A binder for this site has to recognize several kinds of chemistry at once. Nonpolar side chains on helices lie beside acidic groups and a short, glycine-rich loop, and covering one feature risks stripping water from its polar neighbor. The target was a DUF3263 domain-containing protein from Arthrobacter, possibly a single domain of it, and the binder was a 125-residue nanobody.

Target sequence: MISERDQQRRTCAAFRQTSLSLYELWLRYVGLGGNAGEEEVDAYLYSSLLLPAFERDMLAHAVNEFIAEQPAPPRAPYSGEGRGGS

Starting nanobody: QVQLVESGGGVVQPGRSLRLSCAASGSISSINNMGWYRQAPGKQRELVASIRIDSGTTNYADSVKGRFTISRDNSKNTMYLQMNSLKPEDTAVYYCYAVTMTYSGGRLTLLNEYWGQGTQVTVSS

This is the structural model for those sequences.
Amino acid sequence: MISERDQQRRTCAAFRQTSLSLYELWLRYVGLGGNAGEEEVDAYLYSSLLLPAFERDMLAHAVNEFIAEQPAPPRAPYSGEGRGGS
Amino acid sequence: QVQLVESGGGVVQPGRSLRLSCAASGSISSINNMGWYRQAPGKQRELVASIRIDSGTTNYADSVKGRFTISRDNSKNTMYLQMNSLKPEDTAVYYCYAVTMTYSGGRLTLLNEYWGQGTQVTVSS
Repeated sequence: MISERDQQRRTCAAFRQTSLSLYELWLRYVGLGGNAGEEEVDAYLYSSLLLPAFERDMLAHAVNEFIAEQPAPPRAPYSGEGRGGS
Repeated sequence: QVQLVESGGGVVQPGRSLRLSCAASGSISSINNMGWYRQAPGKQRELVASIRIDSGTTNYADSVKGRFTISRDNSKNTMYLQMNSLKPEDTAVYYCYAVTMTYSGGRLTLLNEYWGQGTQVTVSS
């Protein structure tokens, strides 16, 4: 089980690597059933406000869903790209 | 398993109204949250409105507040989006959306999302 602070920090770090604005994250979060207002989510991500576990999990899920929706980054090819490469 | 079927989309002039409907069937007692999303060409899908099943609490995107109203008819398992004062920027495919969740042992153990087929709303002269 991770700490509330550790979840907060890791969720914020993941969110900051996305192209989502805070408003867009908040909209996705309420779409999942989240209860906190945008200002509360801001305070959770960027200051010391902690949210109940349900709310923290919904925010994490919203971030992770967005990440999963992004195209896979291009892969570096091997010299033998195609069938039969090893 | 939840099935969602939308209706009510169409082509209308600016300033007019439309009402979208979403009929839910299947394991509907497990739904925690419902709502409407929209996606315009070249844009990310965005939440328009949501309603929590347990409390009736509603949320709206800023772009639609005061113009759109989400509601639900419990007796018919139908959710509605009343769209008033439509603008060209409301043009999009609108999707009905539902979430089911299982939360146990302090953890989210199962989350399922269900989407309707989408209905086109076009606001133009």

All structures were modelled, and every statement about binding came from computation rather than measurement. Residues are numbered sequentially along each chain, not by an antibody scheme. Each round mutated the current lead, the best design up to that point.

## Round 1: positions 57 and 108

In p.Thr57Ser + p.Leu108Ile, the binder's CDR2 threonine had made no steady contact, while its CDR3 leucine had rested on target Met58. Following these mutations, the nanobody was predicted to bind about as strongly as before, and the starting design remained the lead. Ser57 stayed unengaged, and Ile108 touched target Asp57 as well as Met58. Both exchanges were chemically conservative, which probably explained the indifference.

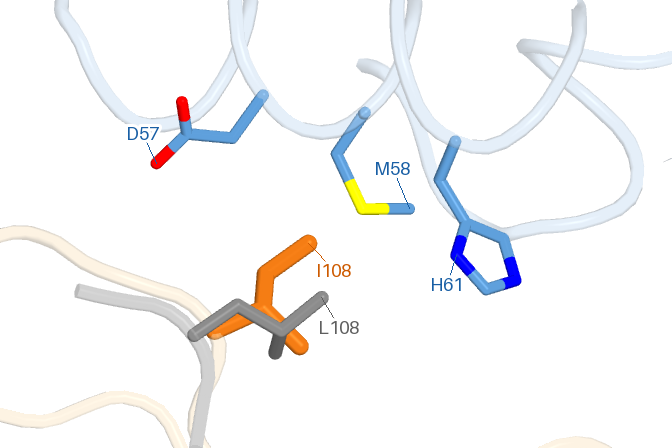
The p.Leu108Ile mutation near target Asp57, Met58 and His61, with the old side chain gray, the new one orange and target residues blue. These views use one predicted model apiece and draw its polar contacts as dashes; the text goes by what most predictions agree on, which may be fewer bonds.

## Round 2: position 33

The p.Asn33Asp mutation altered a CDR1 amide that hydrogen-bonded to the backbone of target Val30 and Gly31 and lay against Leu32 and Gly33. The change seemed to hurt predicted binding badly and was dropped. No reliable pose emerged. Aspartate has nearly the shape of asparagine but cannot donate hydrogen bonds, so it may have confronted backbone carbonyls with a negative charge.

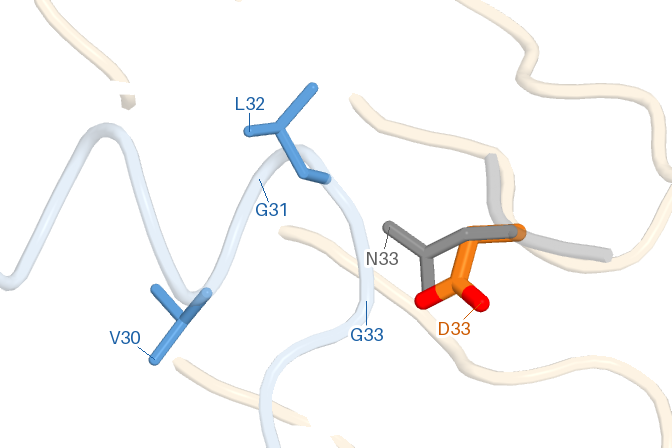
The p.Asn33Asp variant laid onto the earlier pose, with target Val30, Gly31, Leu32 and Gly33.

## Round 3: positions 103 and 111

Both parts of p.Tyr103Val + p.Leu111Thr fell in CDR3, where Tyr103 grazed target Phe54 and Leu111 packed against target Leu32, Met58 and His61. With this pair, computed binding came out weaker than for the lead, which was kept. The complex could not be modelled with confidence. A short, polar threonine might cover that largely nonpolar patch poorly, but the valine could also have contributed.

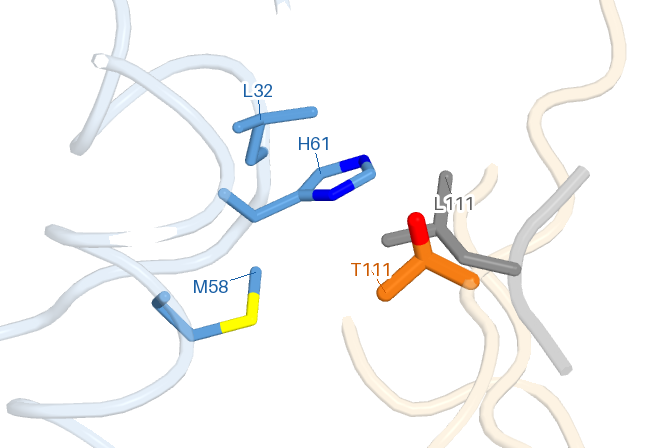
The p.Leu111Thr mutation beside target Leu32, Met58 and His61.

## Round 4: positions 50 and 111

The pair p.Ser50Asn + p.Leu111Met replaced the same leucine and a CDR2 serine that only brushed target Val30 and Gly31. Its predicted effect was to reduce binding, and neither mutation was retained. The pose was again uncertain. Methionine preserved nonpolar character, so its different shape, or crowding by the larger asparagine, may have been responsible.

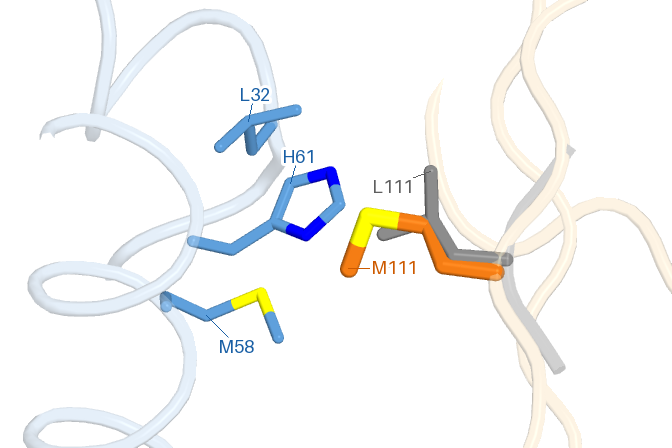
The p.Leu111Met mutation beside target Leu32, Met58 and His61.

## Round 5: position 97

The p.Tyr97Trp mutation enlarged a CDR3 ring that lay on target Gly31. Afterward, the nanobody was expected to bind far more weakly, and the tyrosine stayed. No trustworthy placement was found. Glycine lets a ring approach the backbone closely, and such a fit may have left no room for an indole.

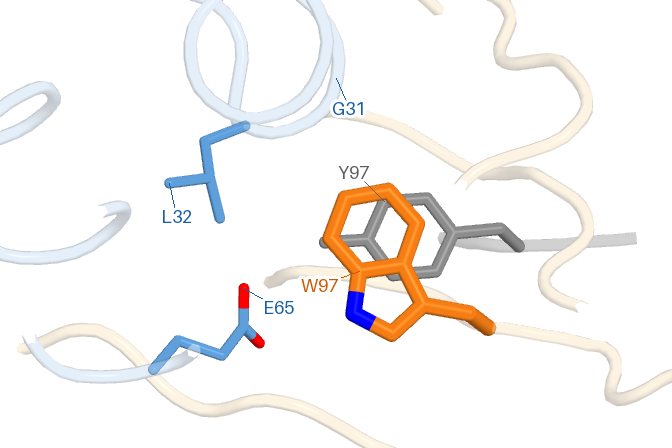
The p.Tyr97Trp mutation with target Gly31, Leu32 and Glu65.

## Round 6: positions 33 and 110

In p.Asn33Gln + p.Leu110Lys, the CDR1 amide bonded to the backbone of target Val30 and Gly31 was lengthened, and a CDR3 leucine with no steady partner became basic. The change seemed to help predicted binding, and this variant became the current lead.

Lys110 formed a salt bridge with target Glu65, while Gln33 kept the bond to Val30 but not to Gly31. Binder Met101 also traded target Phe54 for Leu32 and His61. The new charge pair was the likeliest benefit, although the mutations were not tested separately.

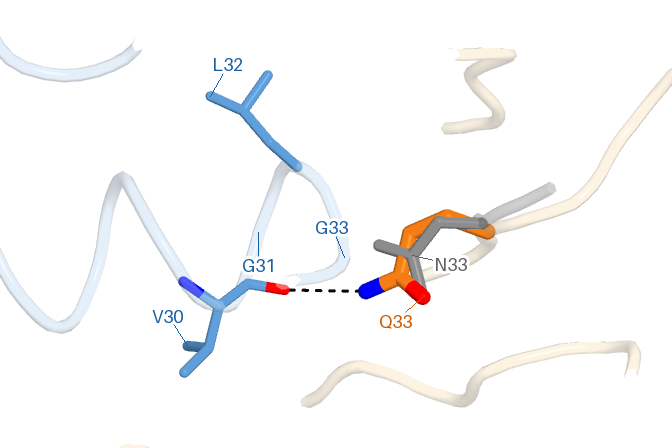
The p.Asn33Gln mutation against target Val30, Gly31, Leu32 and Gly33.

## Round 7: position 50

The p.Ser50Ala mutation removed the hydroxyl from a CDR2 residue that just grazed target Val30. With alanine, modelled binding came out much stronger than for the current lead, and the variant replaced it.

Ala50 itself still hardly met Val30, so its own contact did not explain the gain. Elsewhere, binder Arg52 acquired a salt bridge to target Glu55 and packing on Phe54, and binder Ser55 hydrogen-bonded to target Asn35. Shedding a hydroxyl with no partner on the target may have let CDR2 settle more favorably.

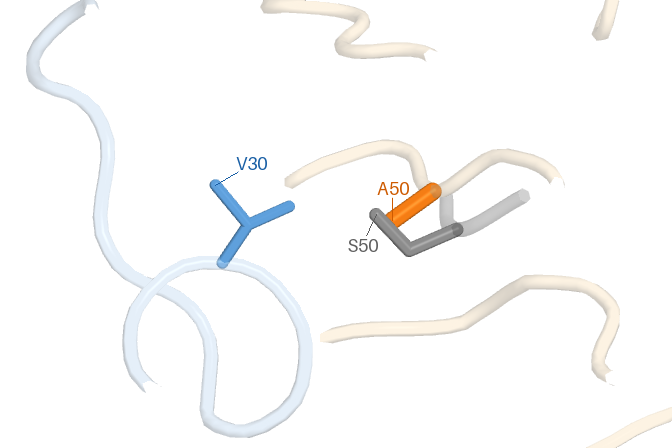
The p.Ser50Ala mutation next to target Val30.

## Round 8: position 103

By the time of p.Tyr103Thr, this CDR3 tyrosine packed against target Phe54 and Asp57 and hydrogen-bonded to the latter. The mutation sharply reduced predicted binding and was discarded. Thr103 touched only Phe54, and binder Met101 slipped off target Leu32 and His61. Threonine still offered a hydroxyl, but probably on too short a side chain to reach the carboxylate.

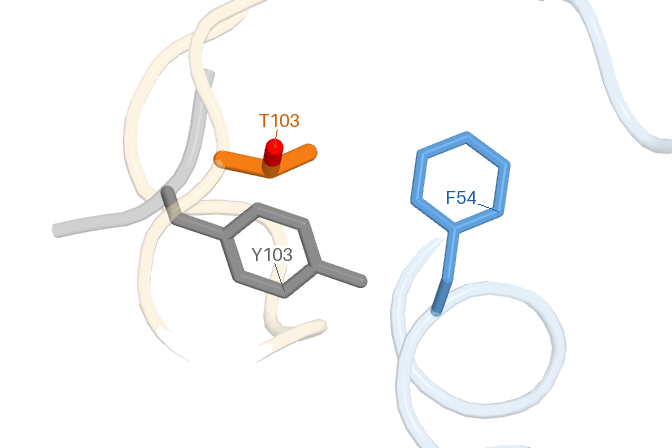
The p.Tyr103Thr mutation with target Phe54, the old binder laid onto the new pose.

## Round 9: position 110

The p.Lys110Glu mutation reversed the CDR3 charge paired with target Glu65. Following it, the nanobody was predicted to bind much more weakly, so lysine was kept. Glu110 found no steady partner, the pose shifted, and binder Arg52 lost its bridge to target Glu55. Replacing attraction with repulsion plausibly disturbed the interface well beyond the mutated residue.

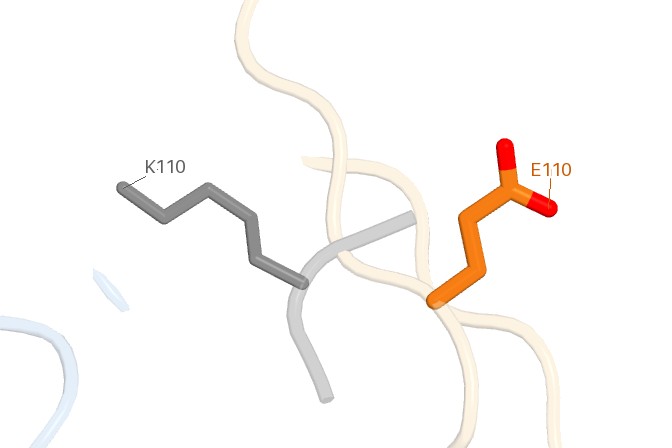
The p.Lys110Glu mutation, the old binder laid onto the new pose, with no target residue near enough to draw.

## Round 10: positions 101 and 110

The pair p.Met101Pro + p.Lys110Asn replaced the CDR3 methionine lying on target Leu32, Met58 and His61, together with the lysine bridging to Glu65. The change seemed to hurt computed binding severely, and the lead stood. Pro101 made no lasting contact, and Asn110 merely skimmed His61. Nonpolar packing and a charge pair vanished together, and proline may also have constrained the loop, so the loss could not be apportioned.

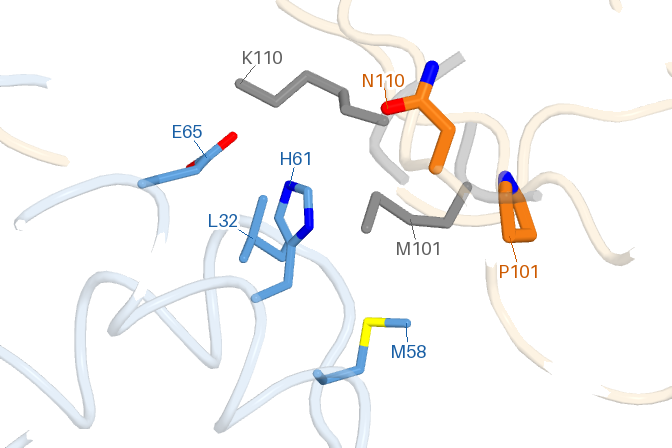
The p.Met101Pro + p.Lys110Asn mutations with target Leu32, Met58, His61 and Glu65.

## Round 11: positions 33 and 110

In p.Gln33Asn + p.Lys110Pro, the binder's glutamine had bonded to the backbone of target Val30, and its lysine to Glu65. With both replaced, predicted binding came out weaker than for the current lead, which was retained. Asn33 recovered the bond to target Gly31, while Pro110 rested on His61 and could form no salt bridge. The missing charge, perhaps with a stiffer loop, probably outweighed the recovered bond.

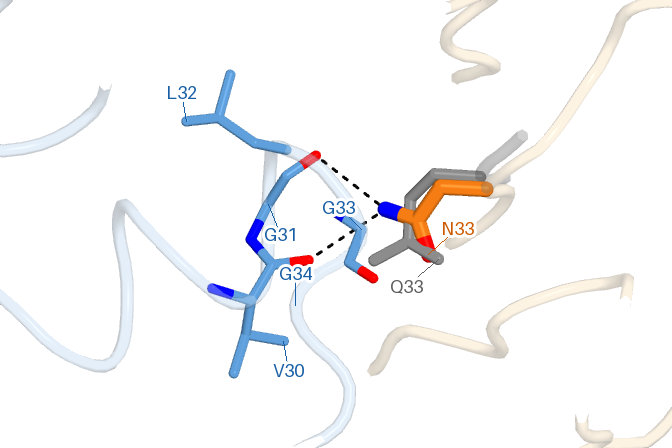
The p.Gln33Asn mutation beside target Val30 through Gly34.

## Round 12: positions 101 and 103

The pair p.Met101Trp + p.Tyr103Met exchanged the CDR3 residues that covered target Leu32, Met58 and His61, and Phe54 and Asp57, respectively. It lowered expected binding and was not carried forward. Trp101 lay instead on target Gly33, Phe54 and Met58, while Met103 touched only Phe54. Binder Arg52 also lost target Glu55. Nonpolar bulk apparently did not compensate for the missing polar pairings.

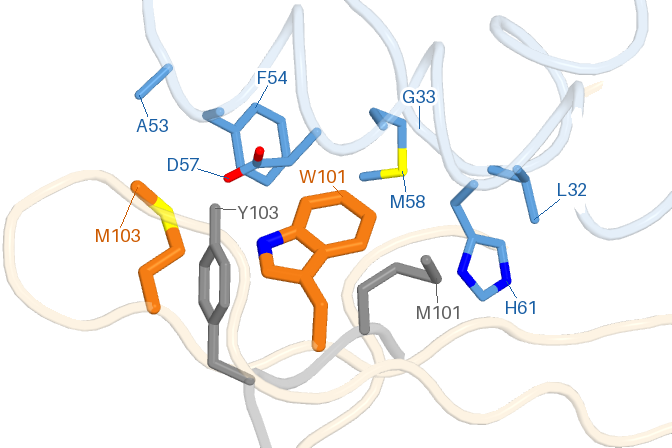
The p.Met101Trp + p.Tyr103Met mutations among target Leu32, Gly33, Ala53, Phe54, Asp57, Met58 and His61.

## Round 13: positions 55 and 108

In p.Ser55Thr + p.Leu108Val, the CDR2 serine had hydrogen-bonded to target Asn35. The CDR3 leucine had spanned target Phe54, Asp57 and Met58, its backbone bonded to His61. After these mutations, modelled binding was far weaker, and the lead was unchanged. Thr55 preserved its bond, but Val108 touched only His61, and binder Arg52 lost its salt bridge. The shorter valine was the more probable cause, since it left the leucine's patch.

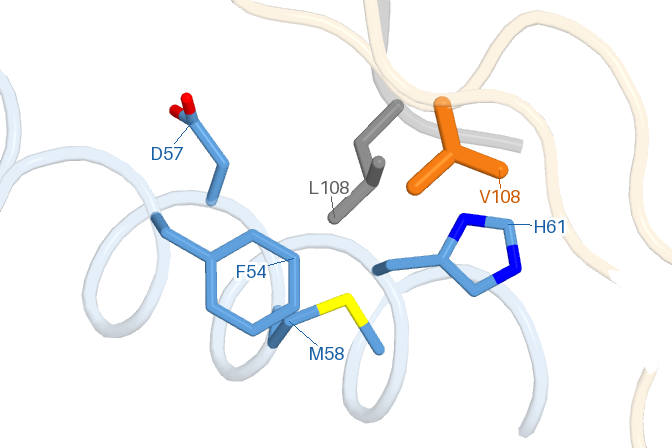
The p.Leu108Val mutation with target Phe54, Asp57, Met58 and His61.

## Round 14: position 59

The p.Asn59Ile mutation replaced a CDR2 amide that packed against target Trp26 and Val30. It seemed to damage predicted binding greatly and was rejected. No dependable pose was obtained, and the earlier contacts offered little explanation, since nonpolar neighbors might have suited isoleucine. Its branched shape may have fitted poorly.

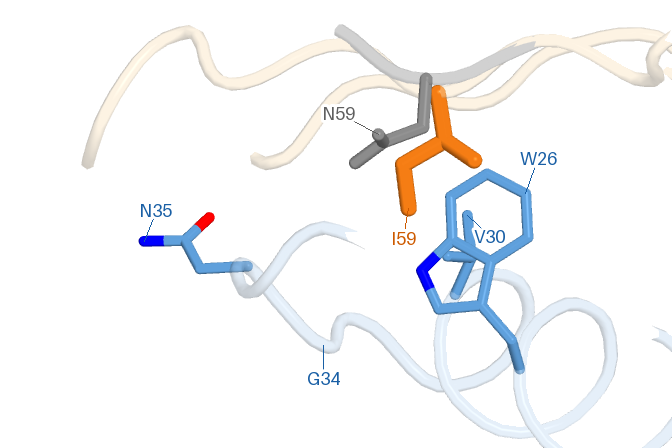
The p.Asn59Ile variant laid onto the earlier pose, with target Trp26, Val30, Gly34 and Asn35.

## Round 15: position 103

The p.Tyr103Phe mutation removed only the hydroxyl from the binder's ring, which packed on target Phe54 and Asp57 and hydrogen-bonded to the latter. With phenylalanine, computed binding came out far weaker than for the current lead, and tyrosine remained. Phe103 kept Phe54 but lost Asp57, the pose moved, and binder Arg52 let go of target Asn35, Phe54 and Glu55. Together with round 8, this suggested that the position needed both a hydroxyl and the reach to deliver it.

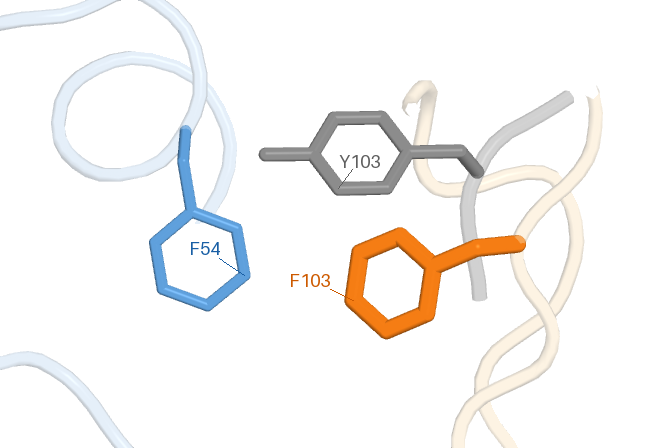
The p.Tyr103Phe mutation with target Phe54, the old binder laid onto the new pose.

## Round 16: positions 33 and 55

The pair p.Gln33Asn + p.Ser55Thr altered the binder's hydrogen-bonding partners for the target's Val30 backbone and Asn35. Its predicted effect was to improve binding, and the variant became the current lead.

Asn33 bonded to both Val30 and Gly31, while Thr55 added packing to its bond with Asn35. Binder Thr57 also bonded to Asn35, and Val99 regained target Leu32. A closer fit around the target loop was the likely reason, though neither mutation was isolated. Their success together pointed to their partners as the liabilities in rounds 11 and 13.

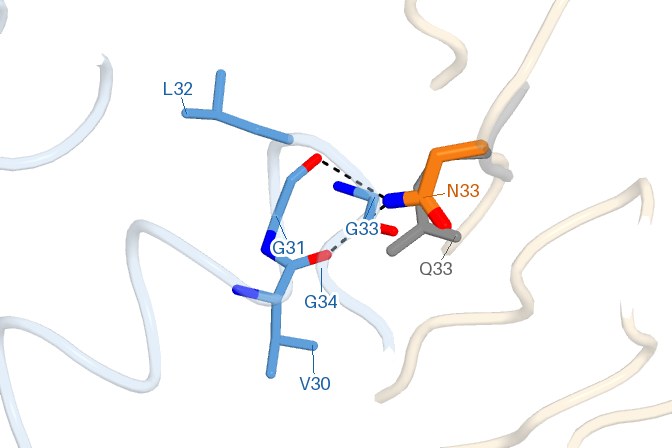
The p.Gln33Asn mutation alongside target Val30 through Gly34.

## Round 17: positions 103 and 108

In p.Tyr103Arg + p.Leu108Tyr, both original CDR3 residues had packed on target Phe54 and Asp57, with the tyrosine bonded to Asp57 and the leucine also reaching Met58 and His61. Following the exchange, the nanobody was predicted to bind more weakly, and both mutations were dropped. Arg103 made no steady contact despite its complementary charge. Tyr108 lay on target Ala53, Phe54 and Asp57, with its backbone bond moved from His61 to Asp57. Opposite charge evidently needed suitable geometry too.

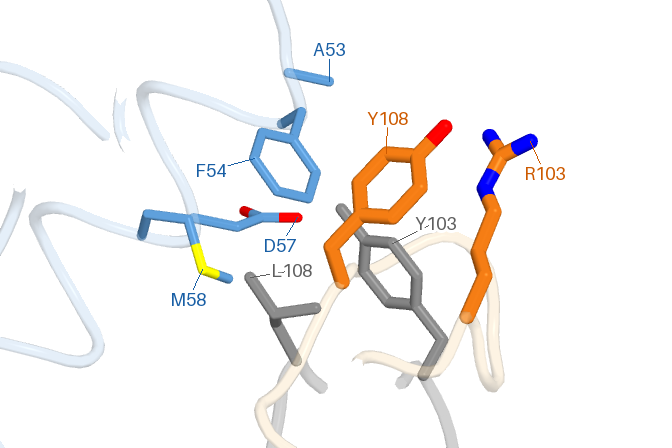
The p.Tyr103Arg + p.Leu108Tyr mutations near target Ala53, Phe54, Asp57 and Met58.

## Round 18: positions 52 and 108

The pair p.Arg52Gln + p.Leu108Gly removed the CDR3 leucine spanning target Phe54, Asp57 and Met58, and a CDR2 arginine that bonded to the target's Gly33 backbone, packed on Asn35 and Phe54, and bridged to Glu55. The change seemed very harmful to predicted binding, and the lead held. In a different pose, Gln52 barely reached Gly33 and Asn35, and Gly108 had no stable contact. Two anchors had probably been lost at once.

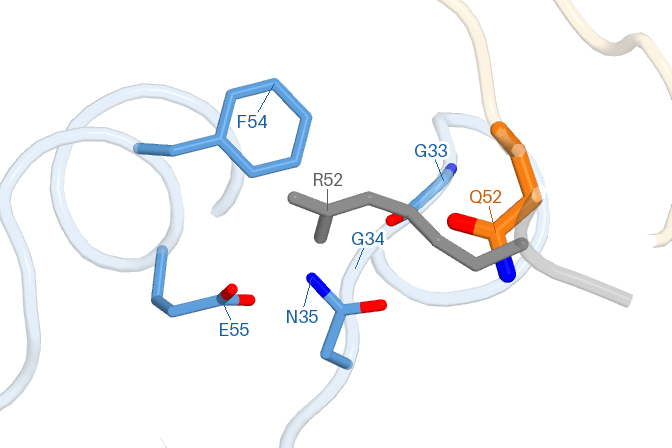
The p.Arg52Gln mutation with target Gly33, Gly34, Asn35, Phe54 and Glu55.

## Round 19: positions 33 and 52

The pair p.Asn33Ser + p.Arg52His shortened the binder residues bonded to the target backbone at Val30, Gly31 and Gly33, the arginine also pairing with Glu55. With these mutations, modelled binding came out weaker than for the current lead, which stayed in place. Ser33 only brushed the target, while His52 packed on Gly33 and Asn35 without hydrogen bond or salt bridge. Both probably lacked the necessary reach.

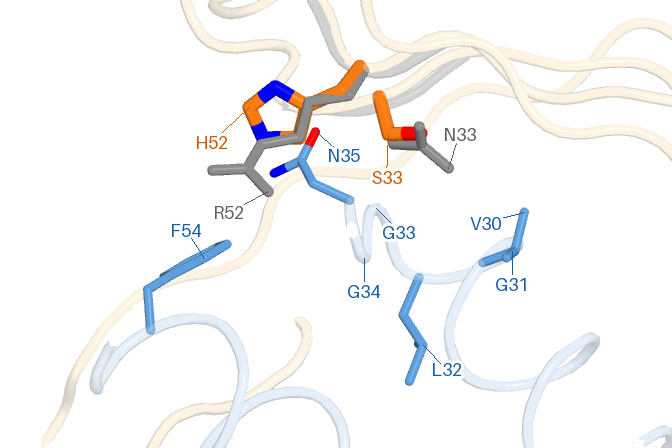
The p.Asn33Ser + p.Arg52His mutations with target Val30 through Asn35 and Phe54.

## What the site favored

The best design was that of round 16, differing from the start by p.Ser50Ala + p.Ser55Thr + p.Leu110Lys. It was predicted to bind far more strongly than the starting nanobody, with a confidently modelled interface.

Final nanobody: QVQLVESGGGVVQPGRSLRLSCAASGSISSINNMGWYRQAPGKQRELVAAIRIDTGTTNYADSVKGRFTISRDNSKNTMYLQMNSLKPEDTAVYYCYAVTMTYSGGRLTKLNEYWGQGTQVTVSS

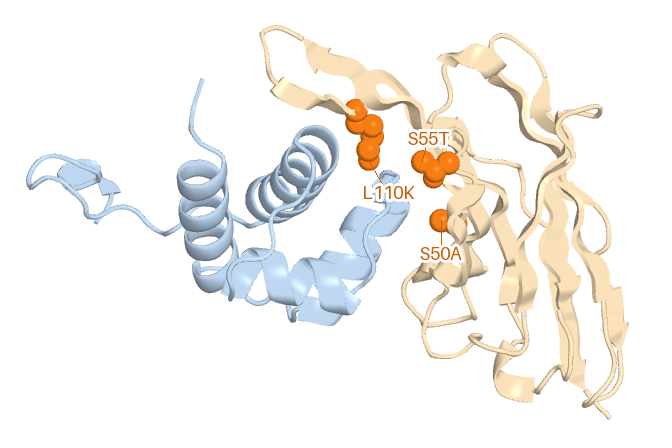
The whole final complex, with the target pale blue, the binder pale orange and side chains that differ from the start as orange spheres.

Around the target loop, the predictions favored well-placed hydrogen-bonding groups: binder Asn33 at the Val30 and Gly31 backbone, Arg52 at the Gly33 backbone, and Thr55 and Thr57 at Asn35. Nearby, they preferred a small, nonpolar Ala50, with Asn59 against target Trp26 and Val30, and Tyr97 on Gly31.

On the helices, they favored medium-sized nonpolar side chains, with binder Met101 and Leu108 covering target Leu32, Phe54 and Met58 between them. The neighboring acids were best met by specific partners: binder Arg52 for target Glu55, Tyr103 with its hydroxyl for Asp57, and Lys110 for Glu65.

The models argued against negative charge at binder positions 33 and 110, a larger ring at 97, isoleucine at 59 and any tyrosine replacement tried at 103. Shortening the side chains at 52 or 108 also appeared unfavorable, although those mutations were only seen in pairs.